Engineer: The target is NADH-quinone oxidoreductase from Chloroflexota, possibly just one domain of it: MSLESEIEEKLREEFKEKILEVKIPGEHRIFVSVPSPQVKELVNYLRQNFGLTHITTISAIDIGDDIEVLYHFFCRGVTIRLRTLVPKTEPVIDTITPIILGAILYEREIQDLLGLKVKDHPDPRRLVLPEDWPEGVYPLRRDYQVGFKGG

The starting design is a 68-residue minibinder: SPYYRLHRLLEYYVVRAIDRGYDPEKIFEFKRKGLKEILKFIFEGDYSKAKEVENKIKELYKEIFGEQ

Predicted structure:
């Protein structure tokens, strides 16, 4: 049994119906989708049971009604992509920094750019946007009004 | 919006680099530099530069990872 197949089997056993989807698109790659409240628990489970410690990046993309958040982990030769959706009207996710400290700057980035609120983040200051950037304005959301470089 | 489309392009290349098993430190460098170009474009507000930024992202990927 491949490591990615073992991961799927164990995740489905532990999280049951909370696993929305699992795909193994090729060797050494697994894609997992869960509701946003389960992300922290799932990351902790992967750390405790599979030795997950490395995060490559976090992607956040406005897909309309939701923001799609992708956590890209690497664990024992397997790429794990953890996908969750959060509504744009209440875009809250839990920090994973107590489990994977390497997420700390990626979490600040998606707060700045997409307006995710990362609950309990240890240092939630702006990272990439200037201090005078308007509050509530997220330049990588689909509804951002382009051309404000005025005067 | 061109900002949203450039962001999707950057994320496409990040995922491609991950899928090809490239060095995570280089993936971080690529994403940071690519995002910096998009932010510079946002702050300038000149739509005519969208293709220039697209080309910079593509060239950055090639430079860091050595492929097309």
């Amino acid at each position: 049994m491949s490591l990615e197949s073992e991961i799927e089997e164990k995740l489905r056993e532990e999280f049951k119906e909370k696993i929305l989807e699992v795909k193994i698109p090729g060797e050494h790659r697994i894609f997992v989708s869960v509701p946003s409240p389960q992300v922290k628990e799932l990351v902790n489970y992967l750390r405790q049971n599979f030795g997950l410690t490395h995060i490559t990046t976090i992607s956040a993309i406005d897909i309309g009604d939701d923001i799609e958040v992708l956590y890209h982990f690497f664990c024992r030769g397997v790429t794990i992509r953890l996908r969750t959706l959060v509504p744009k009207t209440e875009p809250v996710i839990d920090t994973i920094t107590p489990i994977i400290l390497g997420a700390i700057l990626y979490e600040r980035e998606i707060q700045d750019l997409l307006g995710l609120k990362v609950k309990d983040h240890p240092d939630p200051r702006r990272l990439v946007l200037p201090e005078d950037w308007p509050e509530g304005v997220y330049p990588l959301r689909r509804d951002y009004q382009v051309g404000f470089k005025g005067g | 919006s061109p900002y949203y489309r450039l962001h999707r392009l950057l994320e496409y290349y990040v995922v491609r680099a991950i899928d090809r098993g490239y060095d995570p430190e280089k993936i971080f460098e690529f994403k940071r530099k690519g995002l910096k170009e998009i932010l510079k474009f946002i702050f300038e507000g000149d739509y005519s530069k969208a293709k220039e930024v697209e080309n910079k992202i593509k060239e950055l990927y090639k430079e860091i990872f050595g492929e097309q």

Where do they meet?

Analyst: Binder helices 1 and 2 lie across the target's strands around Thr56 to Asp62, a helical surface bearing Tyr106, Glu109 and Leu113, and loops carrying Trp133, Pro139 and Tyr144. All structures and outcomes here are computer predictions, not measurements.

Engineer: Call the best design so far the template. What does Ile18→Val do in binder helix 1?

Analyst: It is predicted to boost binding, and the template takes it up. Isoleucine rests against target Thr56 and His72, while valine keeps only His72. A smaller branched side chain may fit these strands more comfortably, though the contacts alone don't explain the gain.

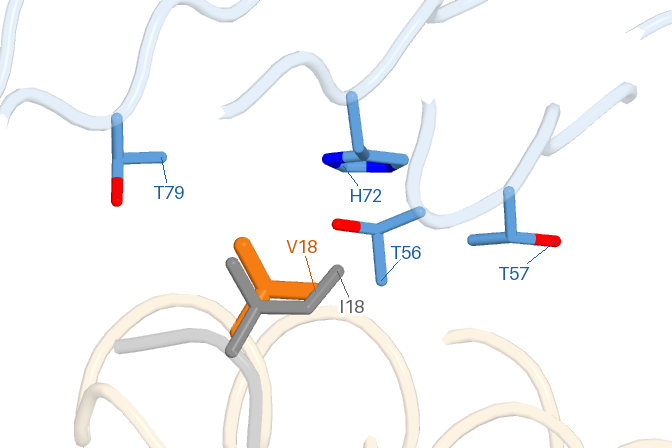
Ile18→Val, with the old side chain gray, the new one orange, and target Thr56, Thr57, His72 and Thr79 blue. Here and below, any dashes link polar atoms that lie close in one sampled model; the text counts only contacts that most of the models share.

Engineer: And Phe28→Gln + Lys31→Gly, in helix 2?

Analyst: That pair is computed to be strongly unfavorable. In the template, Phe28 lies against target Tyr106, and Lys31 hydrogen-bonds to target Thr57 and the Ile58 backbone while forming a salt bridge with Glu109. The mutant has no reliable placement. Glycine cannot replace those bonds, but either mutation could be responsible.

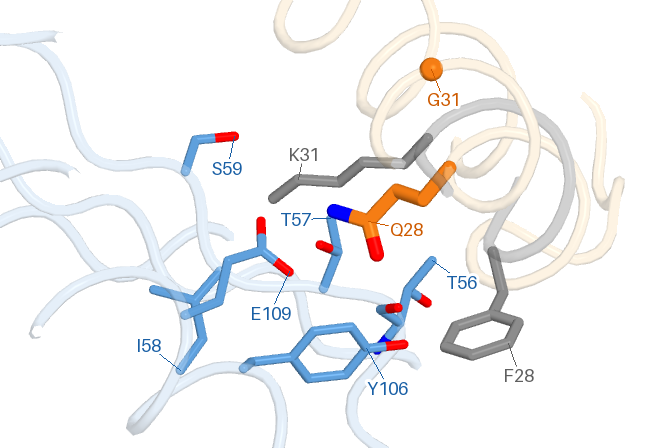
Phe28→Gln + Lys31→Gly laid onto the template's pose, near target Thr57, Ile58, Tyr106 and Glu109.

Engineer: What about Lys31→His alone?

Analyst: It is predicted to diminish binding sharply, leaving no trustworthy bound arrangement. Histidine is shorter and mostly neutral, so in this template it probably cannot stand in for a lysine that links the target's strand to Glu109.

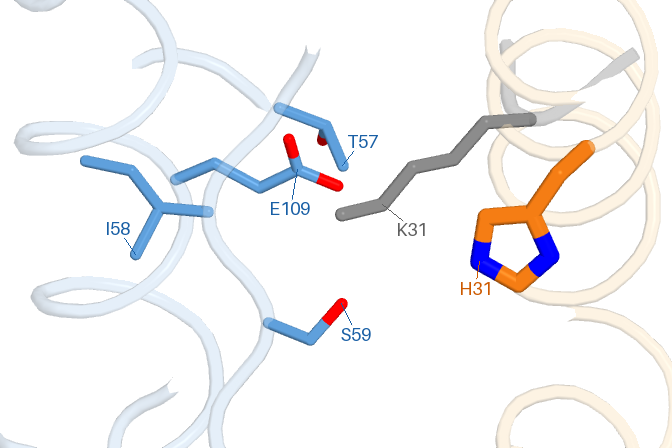
Lys31→His beside target Thr57, Ile58, Ser59 and Glu109.

Engineer: How does Glu11→Leu fare in helix 1?

Analyst: It is computed to be unfavorable. Leucine still sits against target Ser59 and Ile61 but cannot make glutamate's hydrogen bond to Ser59. Binder Asp19 also loses a salt bridge to target Arg81. New contacts from binder Tyr4 and the Phe43 backbone apparently don't repay these polar losses.

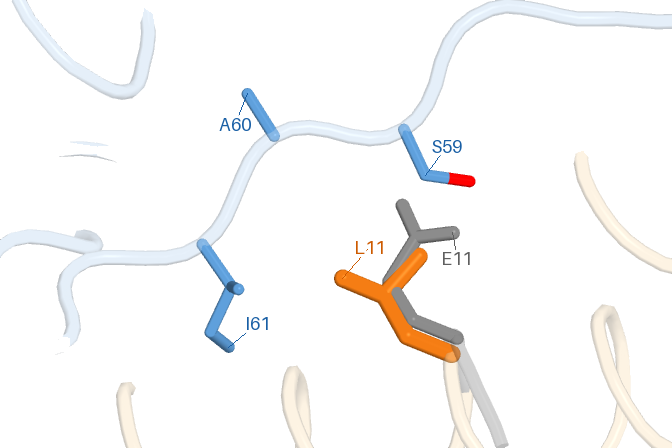
Glu11→Leu with target Ser59, Ala60 and Ile61.

Engineer: What happens with Phe28→Met?

Analyst: This mutant is predicted to diminish binding greatly. Phenylalanine leans on target Tyr106, whereas with methionine the binder cannot be placed with confidence. Being hydrophobic seems insufficient here, and a flexible chain may be a poor substitute for the ring.

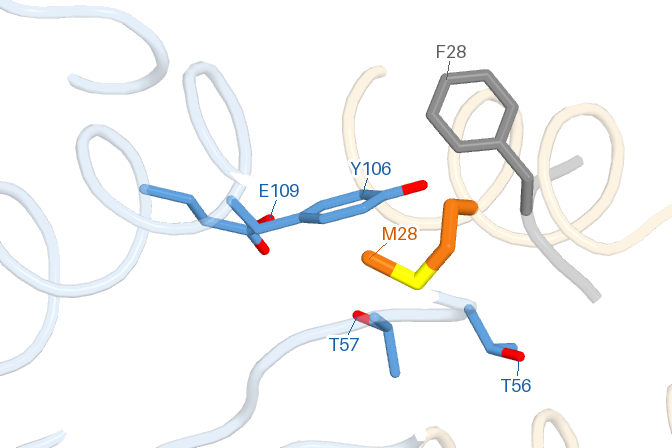
Phe28→Met among target Thr56, Thr57, Tyr106 and Glu109.

Engineer: And Val14→Glu, in helix 1?

Analyst: It is computed to be highly unfavorable, with no dependable pose. Valine only grazes target Thr57 and Ser59, but a longer, charged side chain there might be crowded against the strand and stripped of water without a compensating partner.

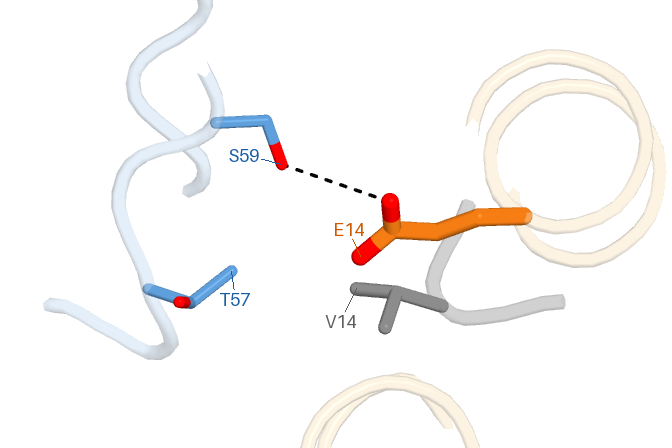
Val14→Glu next to target Thr57 and Ser59.

Engineer: What of Gly34→Ala + Leu35→Met, in helix 2?

Analyst: Together they are predicted to boost binding, and both enter the template. Position 34 makes no lasting target contact either way, though alanine may steady the helix. Leucine's packing against target Glu109 and Leu113 gives way to light methionine contacts with those and Leu140. Binder Val18 gains target Phe31, binder Lys31 bonds to target Ser59, and binder Leu39 reaches target Leu113, although contacts with target Arg81 and Trp133 drop out. Neither mutation can be credited alone.

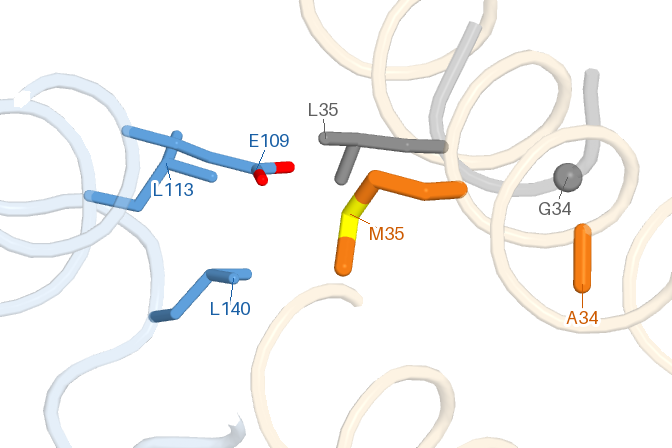
Gly34→Ala + Leu35→Met with target Glu109, Leu113 and Leu140.

Engineer: How about Tyr3→Trp + Gly21→Tyr + Glu25→Ser + Lys31→Ile?

Analyst: The set is computed to be very unfavorable, and no convincing complex emerges. Binder Tyr3 normally rests on target Pro139 and Tyr144, while binder Gly21 and Glu25 hardly meet the target. Isoleucine cannot supply lysine's hydrogen bonds to target Thr57, Ile58 and Ser59, which makes it a plausible but unproven cause.

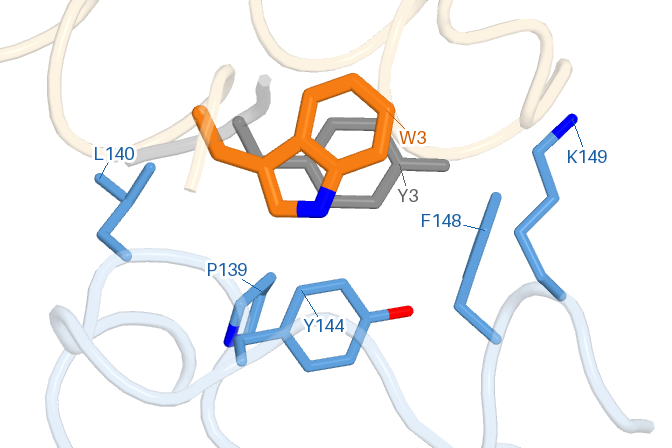
Tyr3→Trp near target Pro139, Leu140 and Tyr144.

Engineer: And Tyr3→Arg by itself, at the start of helix 1?

Analyst: It is predicted to diminish binding. Where tyrosine lies against target Pro139 and Tyr144, arginine hydrogen-bonds to their backbones and those of Arg141 and Arg142. But the binder shifts, and despite some new contacts, its Tyr4, Glu11 and Val18 lose packing against target Asp62, Ile61 and Phe31, respectively. The added bonds may not be worth the altered fit.

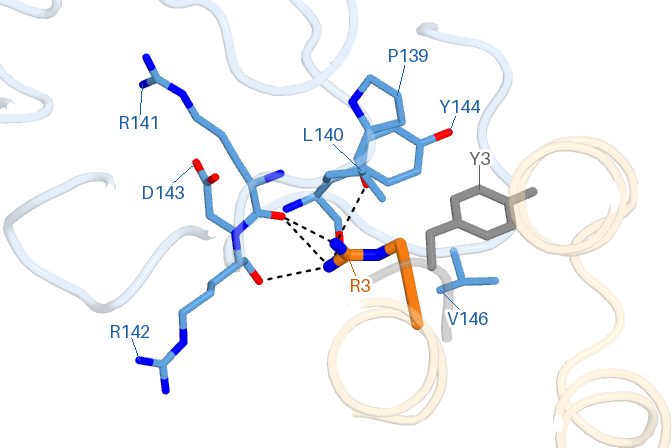
Tyr3→Arg with target Pro139, Arg141, Arg142, Tyr144 and Val146.

Engineer: What does Phe28→Thr do?

Analyst: It is computed to be about neutral, so the template keeps phenylalanine. Threonine trades the contact with target Tyr106 for a hydrogen bond to the target's Thr56 backbone, while contacts elsewhere with target Phe31 and Ser59 lapse. The ring is therefore dispensable, perhaps because threonine offers a bond that methionine cannot.

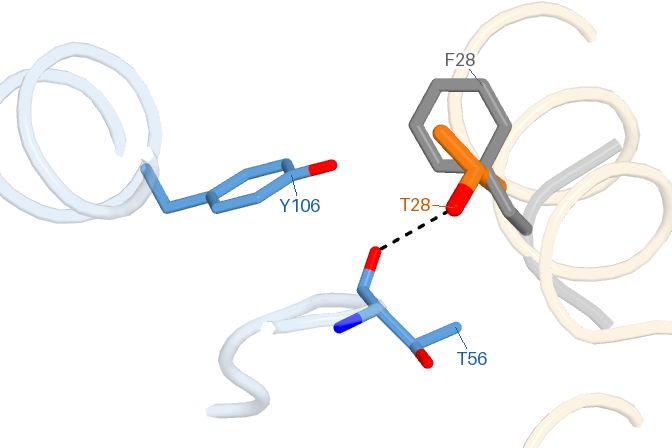
Phe28→Thr beside target Thr56 and Tyr106.

Engineer: And Arg20→Asn + Glu25→Ala?

Analyst: This pair is computed to be unfavorable. Binder position 20 only brushes target Arg29 before and after, and position 25 gives up a faint touch on target His54. Binder Asp19 gains a salt bridge to target Arg81, while binder Val18 loses target Phe31. These changes offer no clear explanation.

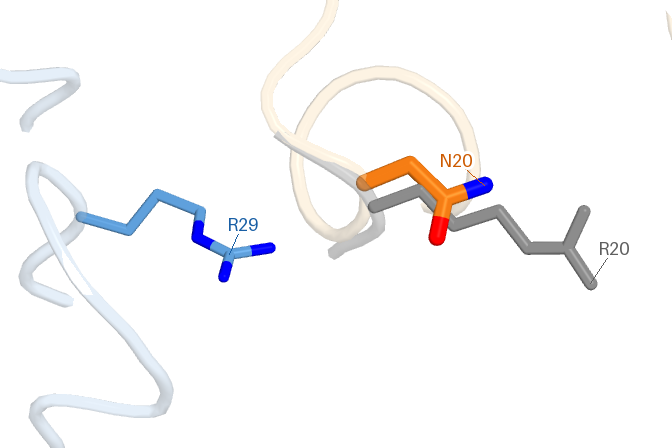
Arg20→Asn next to target Arg29.

Engineer: What about Val15→Asp, in helix 1?

Analyst: The mutation is predicted to boost binding and is carried forward. Valine only skims target Leu70 and Arg81, whereas aspartate forms a salt bridge with that arginine. The gain probably comes from giving a nearby positive charge a partner.

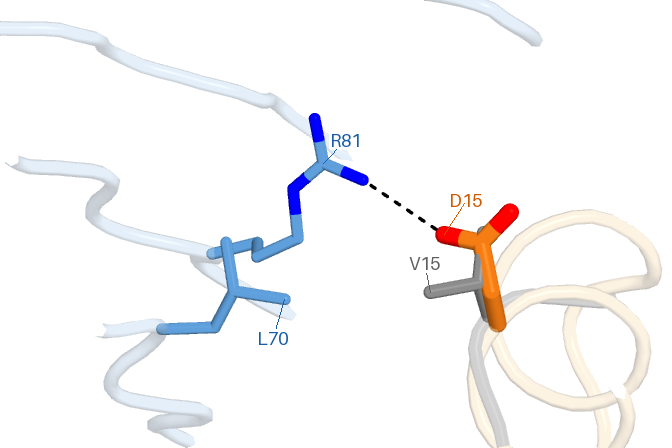
Val15→Asp with target Leu70 and Arg81.

Engineer: How does Lys31→His + Met35→Leu + Ile42→Leu + Tyr47→Ile turn out?

Analyst: It is computed to be favorable and becomes the template. Binder His31 keeps the hydrogen bond and packing at target Thr57, though not lysine's bonds to Ile58 and Ser59. The restored Leu35 lies against target Glu109 and Leu113 instead of Leu140. Binder Leu42 keeps target Trp133 and Pro139 and adds Tyr144, while Ile47, in a binder loop, loosens the contact with target Val146. Elsewhere, binder Arg32 gains target Tyr106 and binder Tyr3 loses target Pro139.

Histidine alone is strongly unfavorable in the earlier template, so its effect seems to depend on the surrounding sequence. Which mutation drives this gain is unresolved.

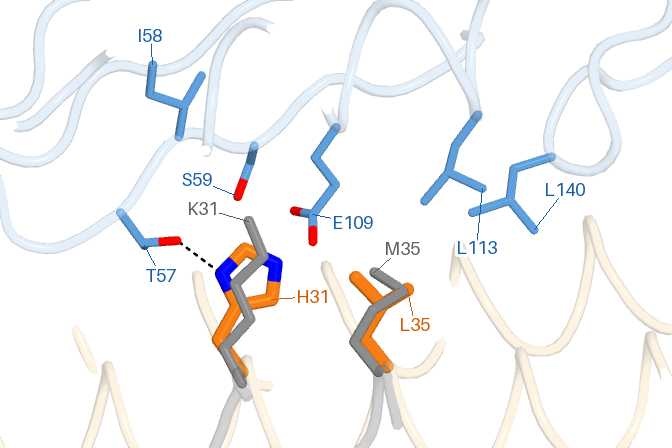
Lys31→His + Met35→Leu among target Thr57, Ile58, Ser59, Glu109, Leu113 and Leu140.

Engineer: And Ser1→Thr + Glu11→Lys + Asp19→Leu + Phe43→Leu?

Analyst: These are predicted to diminish binding severely, with no credible placement. Binder Ser1 is peripheral, and Asp19 bonds through its backbone to target Arg29. Likelier causes are the charge reversal at binder Glu11, which bonds to target Ser59, and the loss of the Phe43 ring from target Leu129, Pro130 and Trp133, but their effects can't be separated.

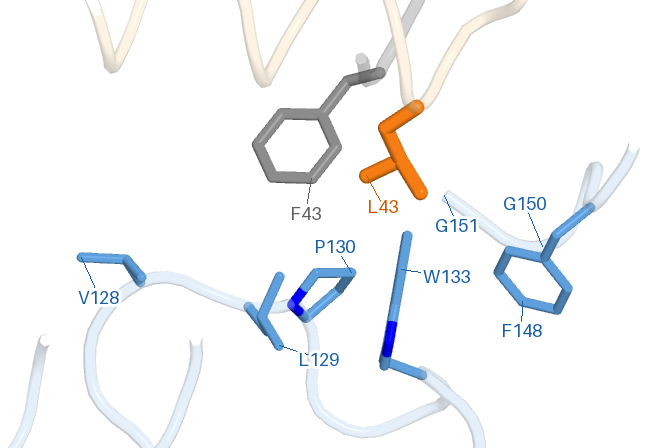
Phe43→Leu laid onto the template's pose, near target Leu129, Pro130 and Trp133.

Engineer: What about Tyr3→Val + His7→Leu + Pro24→Ile + Phe43→Thr?

Analyst: That combination is computed to be deeply unfavorable, and its pose is uncertain. The original residues rest, in order, against target Tyr144, Leu140, Phe74 and the patch around Trp133. Replacing all these rings at once may spoil the shape match in several places.

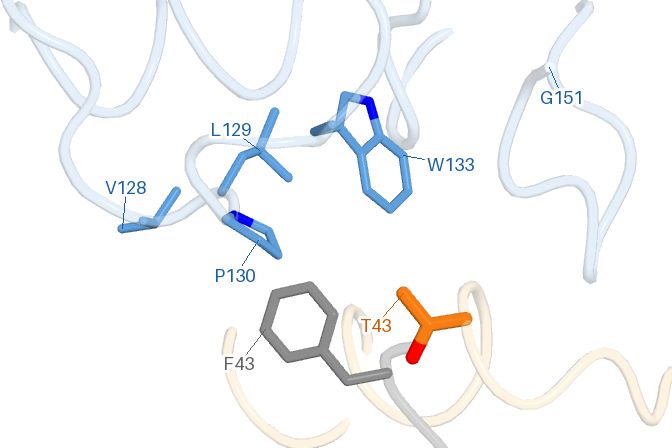
Phe43→Thr beside target Val128, Leu129, Pro130 and Trp133.

Engineer: And Arg20→Asn + His31→Lys + Leu42→Lys + Leu60→Ile?

Analyst: The mutant is predicted to diminish binding by a large margin. Binder Lys31 recovers the bonds to target Ile58 and Glu109, but binder Lys42 leaves target Trp133 and hydrogen-bonds to the Pro139 backbone. The binder shifts, its Tyr3 losing target Tyr144 and its Tyr4 losing target Asp62. Its Asn20 and Ile60, the latter in helix 3, make no steady contact. A charge on the hydrophobic patch is a reasonable suspect, though not an isolated one.

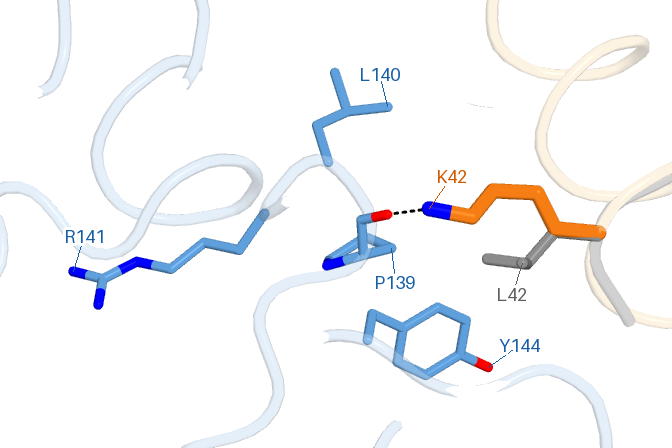
Leu42→Lys with the template laid onto the new pose, near target Pro139, Leu140, Arg141 and Tyr144.

Engineer: Which design is best overall?

Analyst: The one carrying Val15→Asp + Ile18→Val + Lys31→His + Gly34→Ala + Ile42→Leu + Tyr47→Ile, which is computed to be far more favorable than the start and has a confidently predicted interface: SPYYRLHRLLEYYVDRAVDRGYDPEKIFEFHRKALKEILKFLFEGDISKAKEVENKIKELYKEIFGEQ

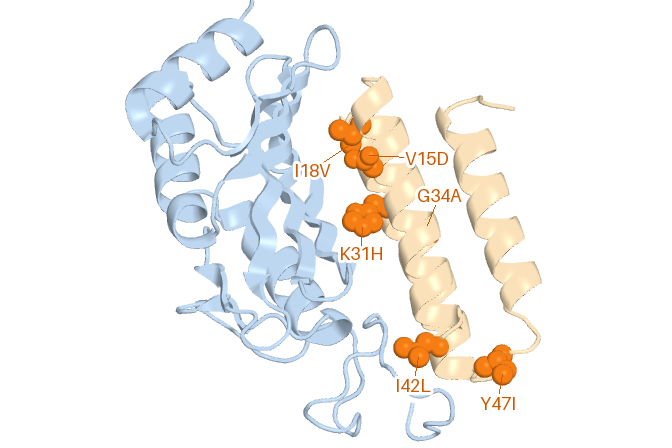
The final complex, with the target pale blue, the binder pale orange and the side chains that differ from the start as orange spheres.

Engineer: So what does this target want from a binder?

Analyst: Along the target's strands, the predictions favor matched polar partners: binder Glu11 for target Ser59, Asp15 for target Arg81, and a hydrogen-bonding residue at 31 for target Thr57, either lysine or, in a suitable context, histidine. A compact valine at binder position 18 suits target Phe31 and His72.

Around these, they favor hydrophobic packing, with binder Leu35 and Leu39 on target Leu113, and binder Leu42 and Phe43 around target Trp133. The best design also keeps its Tyr3, Tyr4 and His7 against the target loop from Leu140 to Tyr144. Binder position 28 accepts phenylalanine or threonine.

They disfavor methionine at binder position 28, glutamate at 14, leucine at 11 and arginine at 3. Less certainly, since these come only in combinations, they also disfavor glycine or isoleucine at 31, lysine at 42 and smaller side chains at 43.